Design review of a minibinder against a Caballeronia metal ABC transporter ATPase

The target is a metal ABC transporter ATPase from Caballeronia.

Target sequence: MGLGMQIACLGFASPGEVERDAGAELVLLSRTAGDILDCHLTVESYDDESGRRLHRARLDMVTCDLELLPGPGMTDAESRVAIHRAFEHAEHVLRERGSGR

Starting binder: DIIFFALRLFRLLRRFRRVSHYSFIWLDDDGNLLVIRISPVEDDGRRRIRIRIFRWNFDDDGDVTYDEEGEIEVDDD

A model of the two together, with the target as the first chain:
Amino acid sequence: MGLGMQIACLGFASPGEVERDAGAELVLLSRTAGDILDCHLTVESYDDESGRRLHRARLDMVTCDLELLPGPGMTDAESRVAIHRAFEHAEHVLRERGSGR
Amino acid sequence: DIIFFALRLFRLLRRFRRVSHYSFIWLDDDGNLLVIRISPVEDDGRRRIRIRIFRWNFDDDGDVTYDEEGEIEVDDD
């Protein structure tokens, strides 16, 4: 069993779209995630103070040495965009750790 | 037993954080995803928990194929 991910959806009627988007992102992340044991994605759908529907996605990673790499919350009107930005940040973090800049 | 662990975790998370759905996803060596989806359902006023198991395959073109491999429902007590 390779790289795993846990997804908690809050405020969604159906998780299928999140699962699909996150699954595709996990495939891409796995190409840079040699030392990652597991990931936890939280995606929340909520209405802001003005009644606009927003989505917040956060991806946390756990290394094989059990180090927690917390991610920032990414917010967008579209869940797909919030999810992508959370994964994009994670890929950047992993590249930084590997490059030694 | 992964299904019992997942069910206990979902019940806990749902109670405290209002989690609507919970999924476990694993990427295998062939690039396929195993997905365990845990969802609340309501049937005839009864609250139940549905556990569905899928295998999602991504090909080189990015197309997705998937099969549902199993489904279990339990009472949400």

All structures and outcomes here are computed predictions, and none has been checked by experiment.

The first candidate makes the binder changes Y22L and F58V. Y22, on strand 1, hydrogen-bonds to target Q6 and lies against Q6, I7 and A8, while loop residue F58 touches target A24. The pair is predicted to boost binding, making this the incumbent, the design that further changes build on. L22 still covers target Q6 and A8, and V58 has no stable contact. Both aromatic rings seem dispensable, though the contacts do not explain the gain.

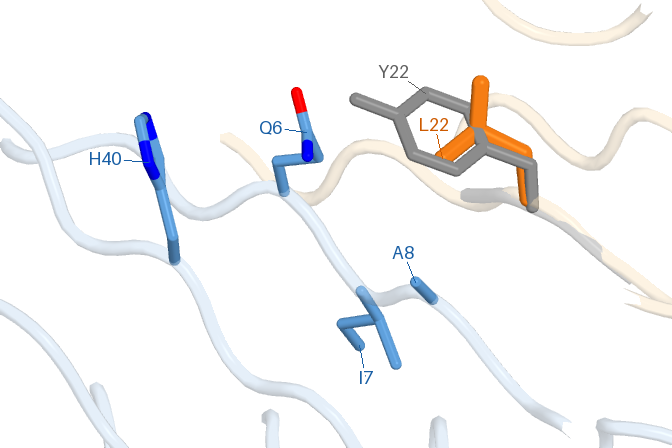
Y22L beside target Q6, I7 and A8, with the old side chain gray, the new one orange and target residues blue. Only one of the repeated predictions is pictured each time, with dashes for its possible hydrogen bonds; the text counts only contacts that most of the models share.

Next come L13Y in the binder's helix and D29Q in a loop, where the old residues graze target Q6 and M1 respectively. Together they are predicted to diminish binding. Y13 gains a hydrogen bond to target Q6 and contact with A8, while Q29 makes no lasting contact. The added interactions leave the decline unexplained.

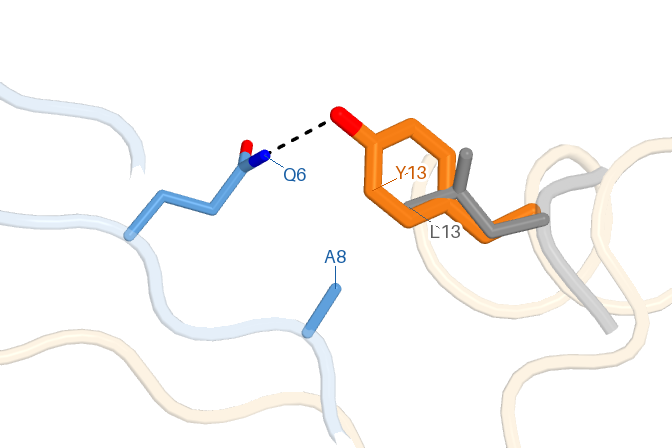
L13Y with target Q6 and A8.

H21Y and S23T both alter strand 1. H21 hydrogen-bonds to the target backbone at F12 and A13, and S23 touches target I7 and bonds to E19. The prediction is diminished binding. T23 preserves serine's contacts, but Y21 and neighboring binder S20 both lose their bonds to target F12. A disturbed fit at this target loop is plausible, although neither change is isolated.

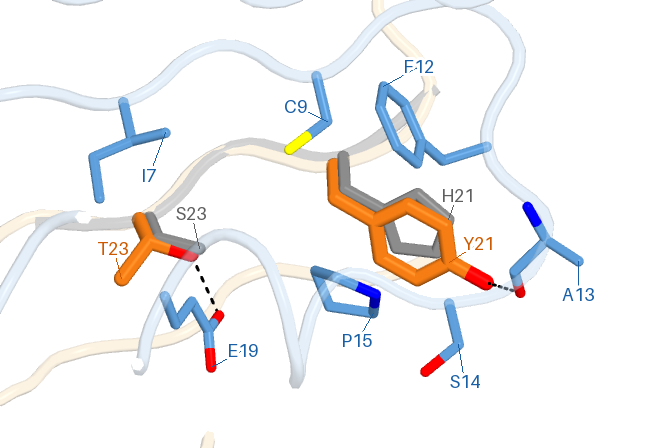
H21Y and S23T with target I7, F12, A13 and E19.

I25M changes a strand 1 residue that pairs with the backbone of target M5 and touches I7 and E19. It is predicted to boost binding and joins the incumbent. Methionine keeps those contacts and also nestles against target M5 and G23. Its longer, flexible chain probably fills the space between the target's strand and helix better.

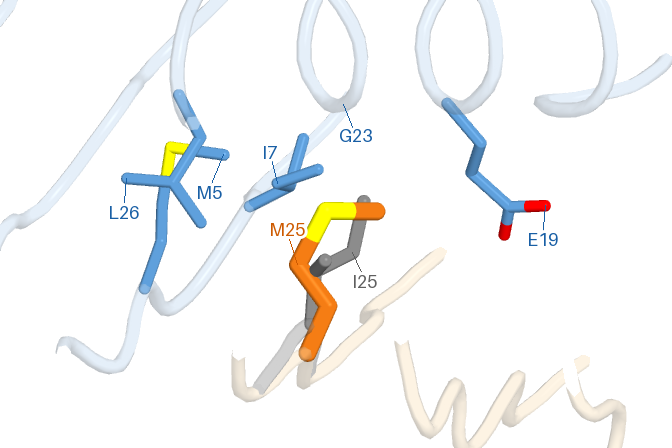
I25M among target M5, I7, E19 and G23.

Another candidate combines L22V with L33I and R37Q on strand 2. L22 covers target Q6 and A8, L33 meets target G23, and R37 touches target P15 and forms a salt bridge with E19. Predicted binding diminishes. I33 keeps its contact, but V22 only skims the target strand and Q37 offers a neutral hydrogen bond in place of the salt bridge. Either loss could matter.

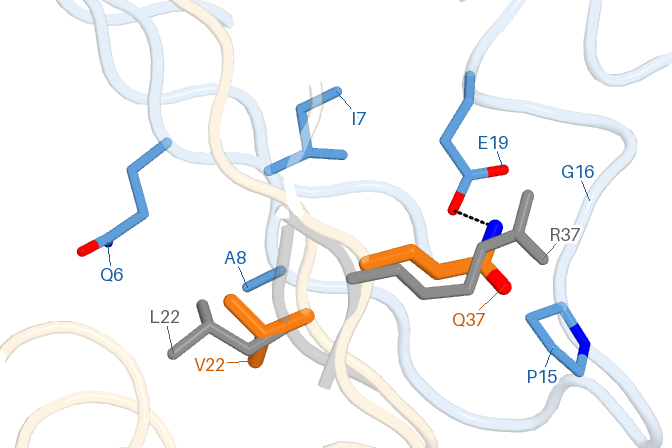
R37Q and L22V with target Q6, A8, P15 and E19.

M25K, V58I and Y66R are tried together. M25 sits among target M5, I7, E19 and G23, V58 has no steady partner, and Y66 on strand 4 brushes target R20. This set is predicted to diminish binding sharply, and no reliable bound arrangement emerges. Placing a charge in methionine's largely nonpolar niche is a possible cause.

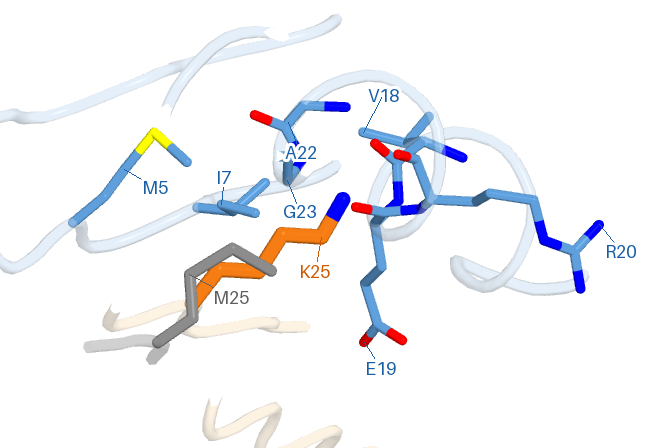
M25K laid onto the earlier design's pose, with target M5, I7, E19 and G23.

H21F replaces the histidine that bonds to the backbone of target F12 and A13. The change is predicted to diminish binding. Phenylalanine touches target C9, P15 and V18, but its ring cannot make those hydrogen bonds, suggesting that polar recognition matters more here than nonpolar contact.

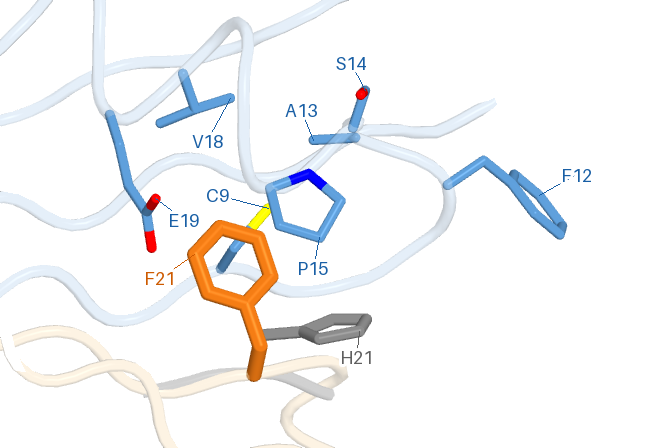
H21F with target C9, F12, A13, P15 and V18.

V19F and S23N alter a loop valine resting on target A8 and L10 and the serine beside target I7 and E19. Predicted binding is greatly diminished, and the binder cannot be placed with confidence. Crowding by phenylalanine or a poor fit for asparagine is conceivable, but there are no dependable contacts to judge by.

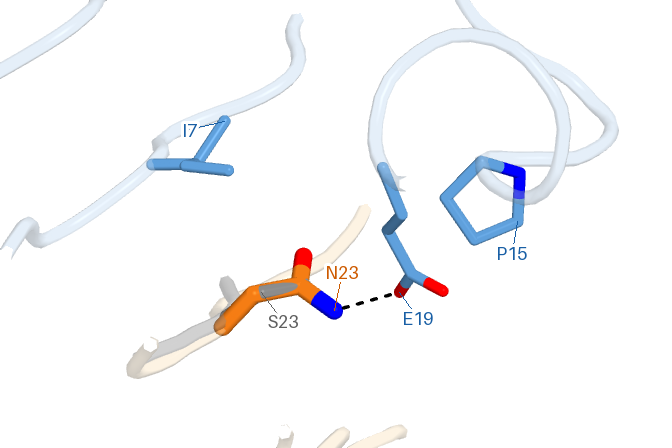
S23N with target I7, P15 and E19.

S20D, H21Y and F24Y all fall on strand 1. S20 bonds to the target backbone at C9, G11 and F12, H21 does so at F12 and A13, and F24 leans on target Q6. The trio is predicted to diminish binding. Y24 adds a hydrogen bond to target Q6, but neither D20 nor Y21 bonds to target F12, which may loosen the hold on that loop.

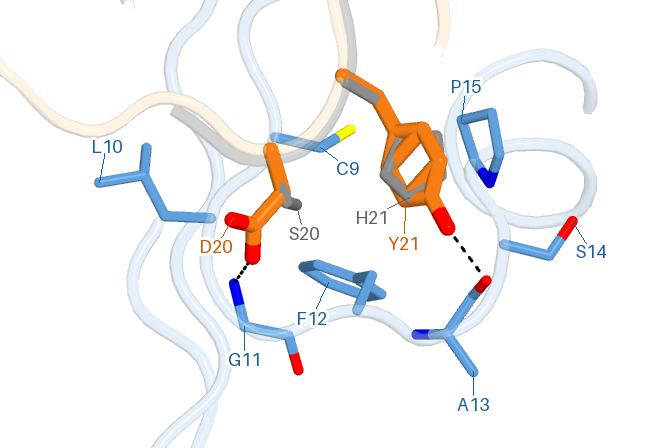
H21Y and S20D with target C9, G11, F12 and A13.

S20F and F24T revisit the serine bonded to target C9, G11 and F12 and the ring against target Q6. They are predicted to diminish binding substantially. T24 still touches target Q6, but F20 only contacts target L10, losing even the backbone pairing with C9, and binder L22 leaves target Q6 and A8. Bulk at position 20 may pry the paired strands apart.

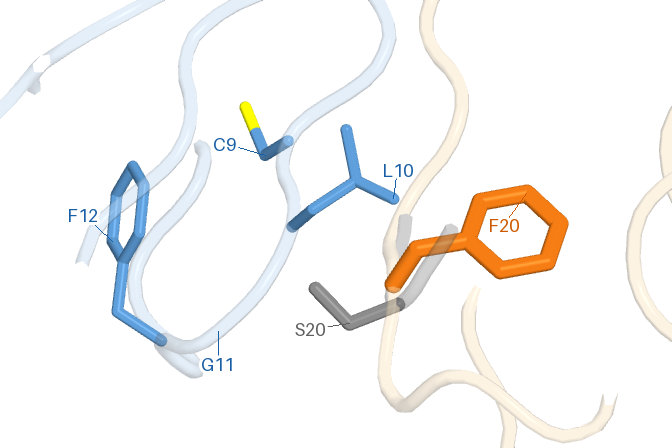
S20F with target C9, L10, G11 and F12.

H21D and L27N act near opposite ends of strand 1, where histidine bonds to target F12 and A13 and leucine rests on target V27. Diminished binding is predicted. D21 loses both loop bonds, and N27 gives up the contact with target V27. The cost could come from either end.

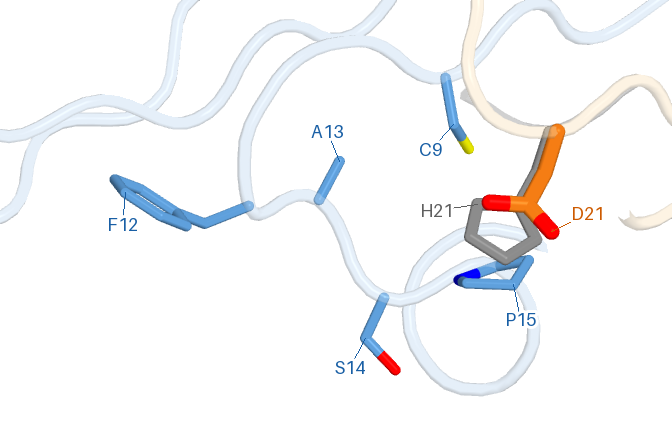
H21D with target C9, F12, A13 and P15.

R17Y changes a helix residue that grazes target L10, and S23I changes the serine bonded to target E19. Predicted binding is essentially unchanged, so the incumbent stays. Y17 remains peripheral, while I23 touches target I7 and E19 without the side-chain hydrogen bond. That bond appears dispensable, perhaps because a branched, strand-favoring residue compensates.

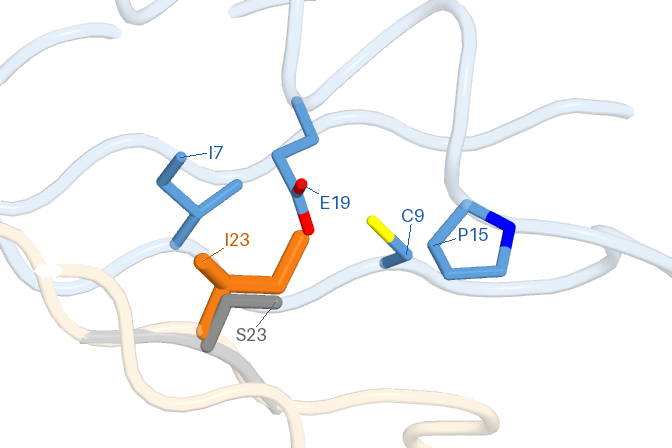
S23I with target I7, C9, P15 and E19.

F24Y alone adds a hydroxyl to the ring lying against target Q6. It is predicted to diminish binding, even though tyrosine keeps the contact and gains a hydrogen bond to Q6. The contacts offer no clear reason.

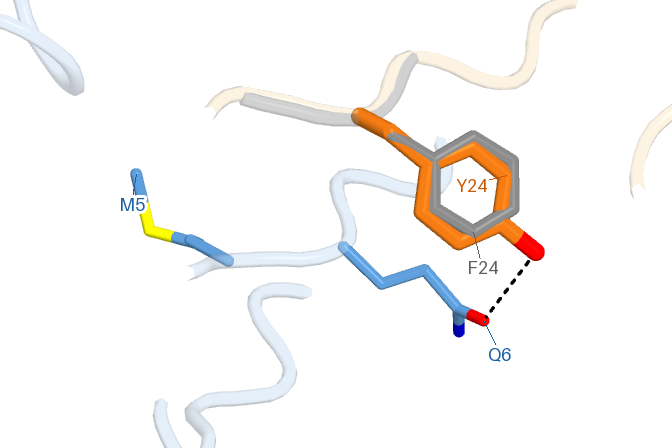
F24Y with target M5 and Q6.

S23T now accompanies W56I. S23 meets target I7 and E19, and W56 on strand 3 lies against target E19 and R20. This candidate is predicted to boost binding and becomes the incumbent. T23 retains the hydrogen bond to target E19, which I56 hardly reaches. Threonine may help by combining a hydroxyl with a preference for strands, but its share cannot be separated from that of W56I.

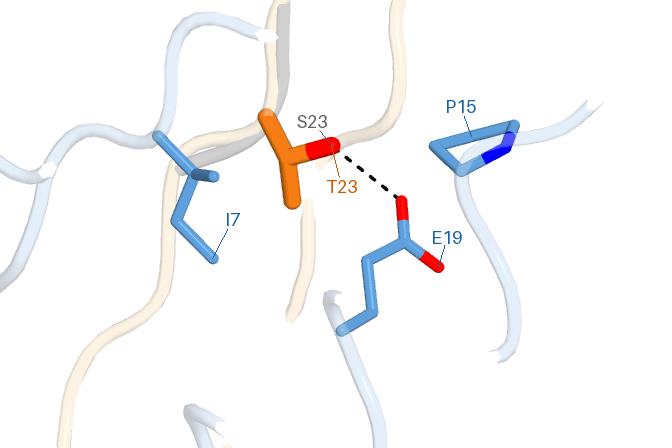
S23T with target I7, P15 and E19.

L9F and R37H replace a helix leucine just within reach of target Q6 and the arginine engaging target P15 and E19. They are predicted to diminish binding markedly. F9 settles against target Q6, while H37 hydrogen-bonds to target E19 but loses the salt bridge and the P15 contact. As with R37Q, losing arginine's charge and reach may be responsible, though other changes accompany both.

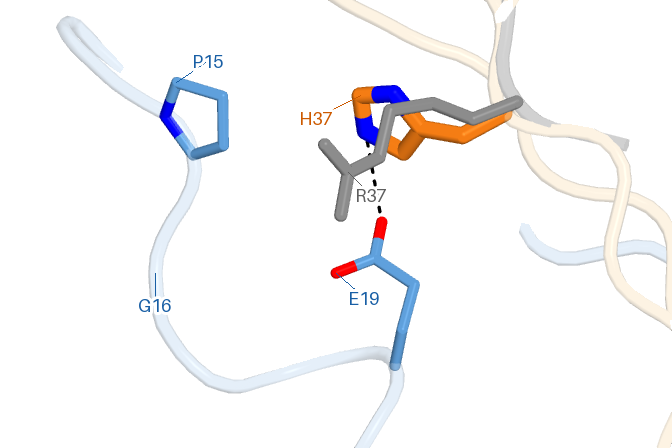
R37H with target P15, G16 and E19.

R18G, S20D and V64P come next. Loop residues R18 and V64 respectively brush target L10 and rest on target R20, while S20 bonds to the backbone of target C9 and F12. The combination is predicted to boost binding, and all three enter the incumbent. D20 keeps the pairing with target C9 and bonds to G11, and binder H21 regains a bond to target A13. G18 stays marginal and P64 has no stable contact. Since S20D also appeared in a losing candidate, the gain may depend on retaining H21 or reshaping the binder's loops.

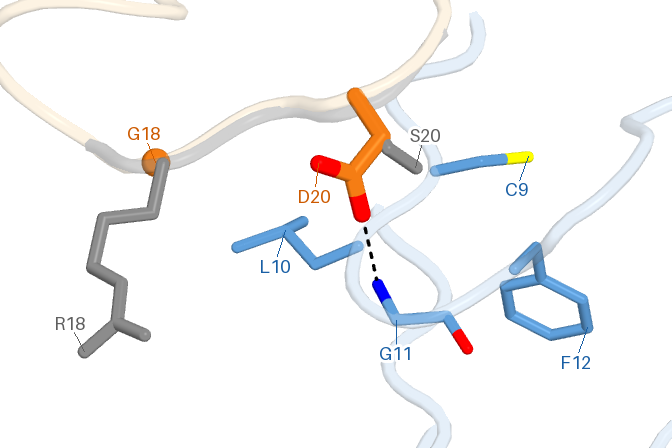
S20D and R18G with target C9, L10, G11 and F12.

L13I changes a helix residue with only a glancing contact to target Q6. It is predicted to diminish binding steeply. I13 touches that residue just as lightly, so the contacts do not account for the drop. With L13Y also in a losing candidate, leucine may be supporting the binder's own fold.

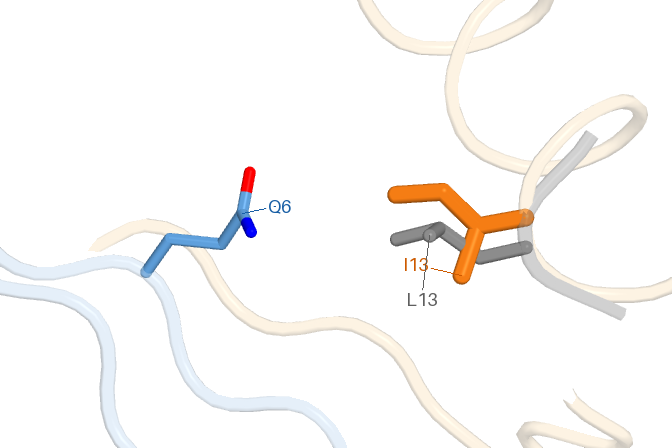
L13I with target Q6.

The best design carries R18G, S20D, Y22L, S23T, I25M, W56I, F58V and V64P. It is predicted to bind far better than the starting binder, through a confidently modelled interface.

Final binder: DIIFFALRLFRLLRRFRGVDHLTFMWLDDDGNLLVIRISPVEDDGRRRIRIRIFRINVDDDGDPTYDEEGEIEVDDD

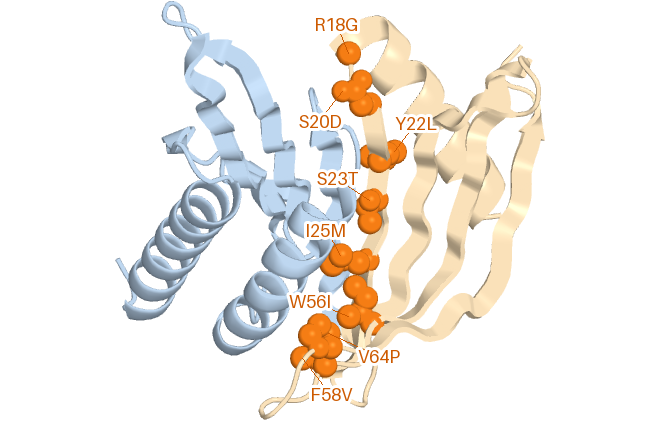
The final complex, with the target pale blue, the binder pale orange and side chains that differ from the start as orange spheres.

The predictions favor a binder strand, residues 20 to 27, whose backbone pairs with the target from C9 back to G2. Single changes give the clearest side-chain preferences: histidine at 21 to bond with the target's F12 and A13 backbone, phenylalanine over tyrosine at 24 against target Q6, and methionine at 25 between the target's strand and helix. Leucine at binder position 13 is also worth keeping despite its slight contact.

Combined changes more tentatively favor a small polar residue at binder position 20, leucine at 22, threonine at 23, a nonpolar side chain at 27 against target V27, and arginine at 37 opposite target E19. Binder V19, W26 and L33 complete the contact surface. The predictions argue against bulky rings at binder positions 19 and 20, a charge at 25, and trading the hydrogen bonds of H21 for more nonpolar contact.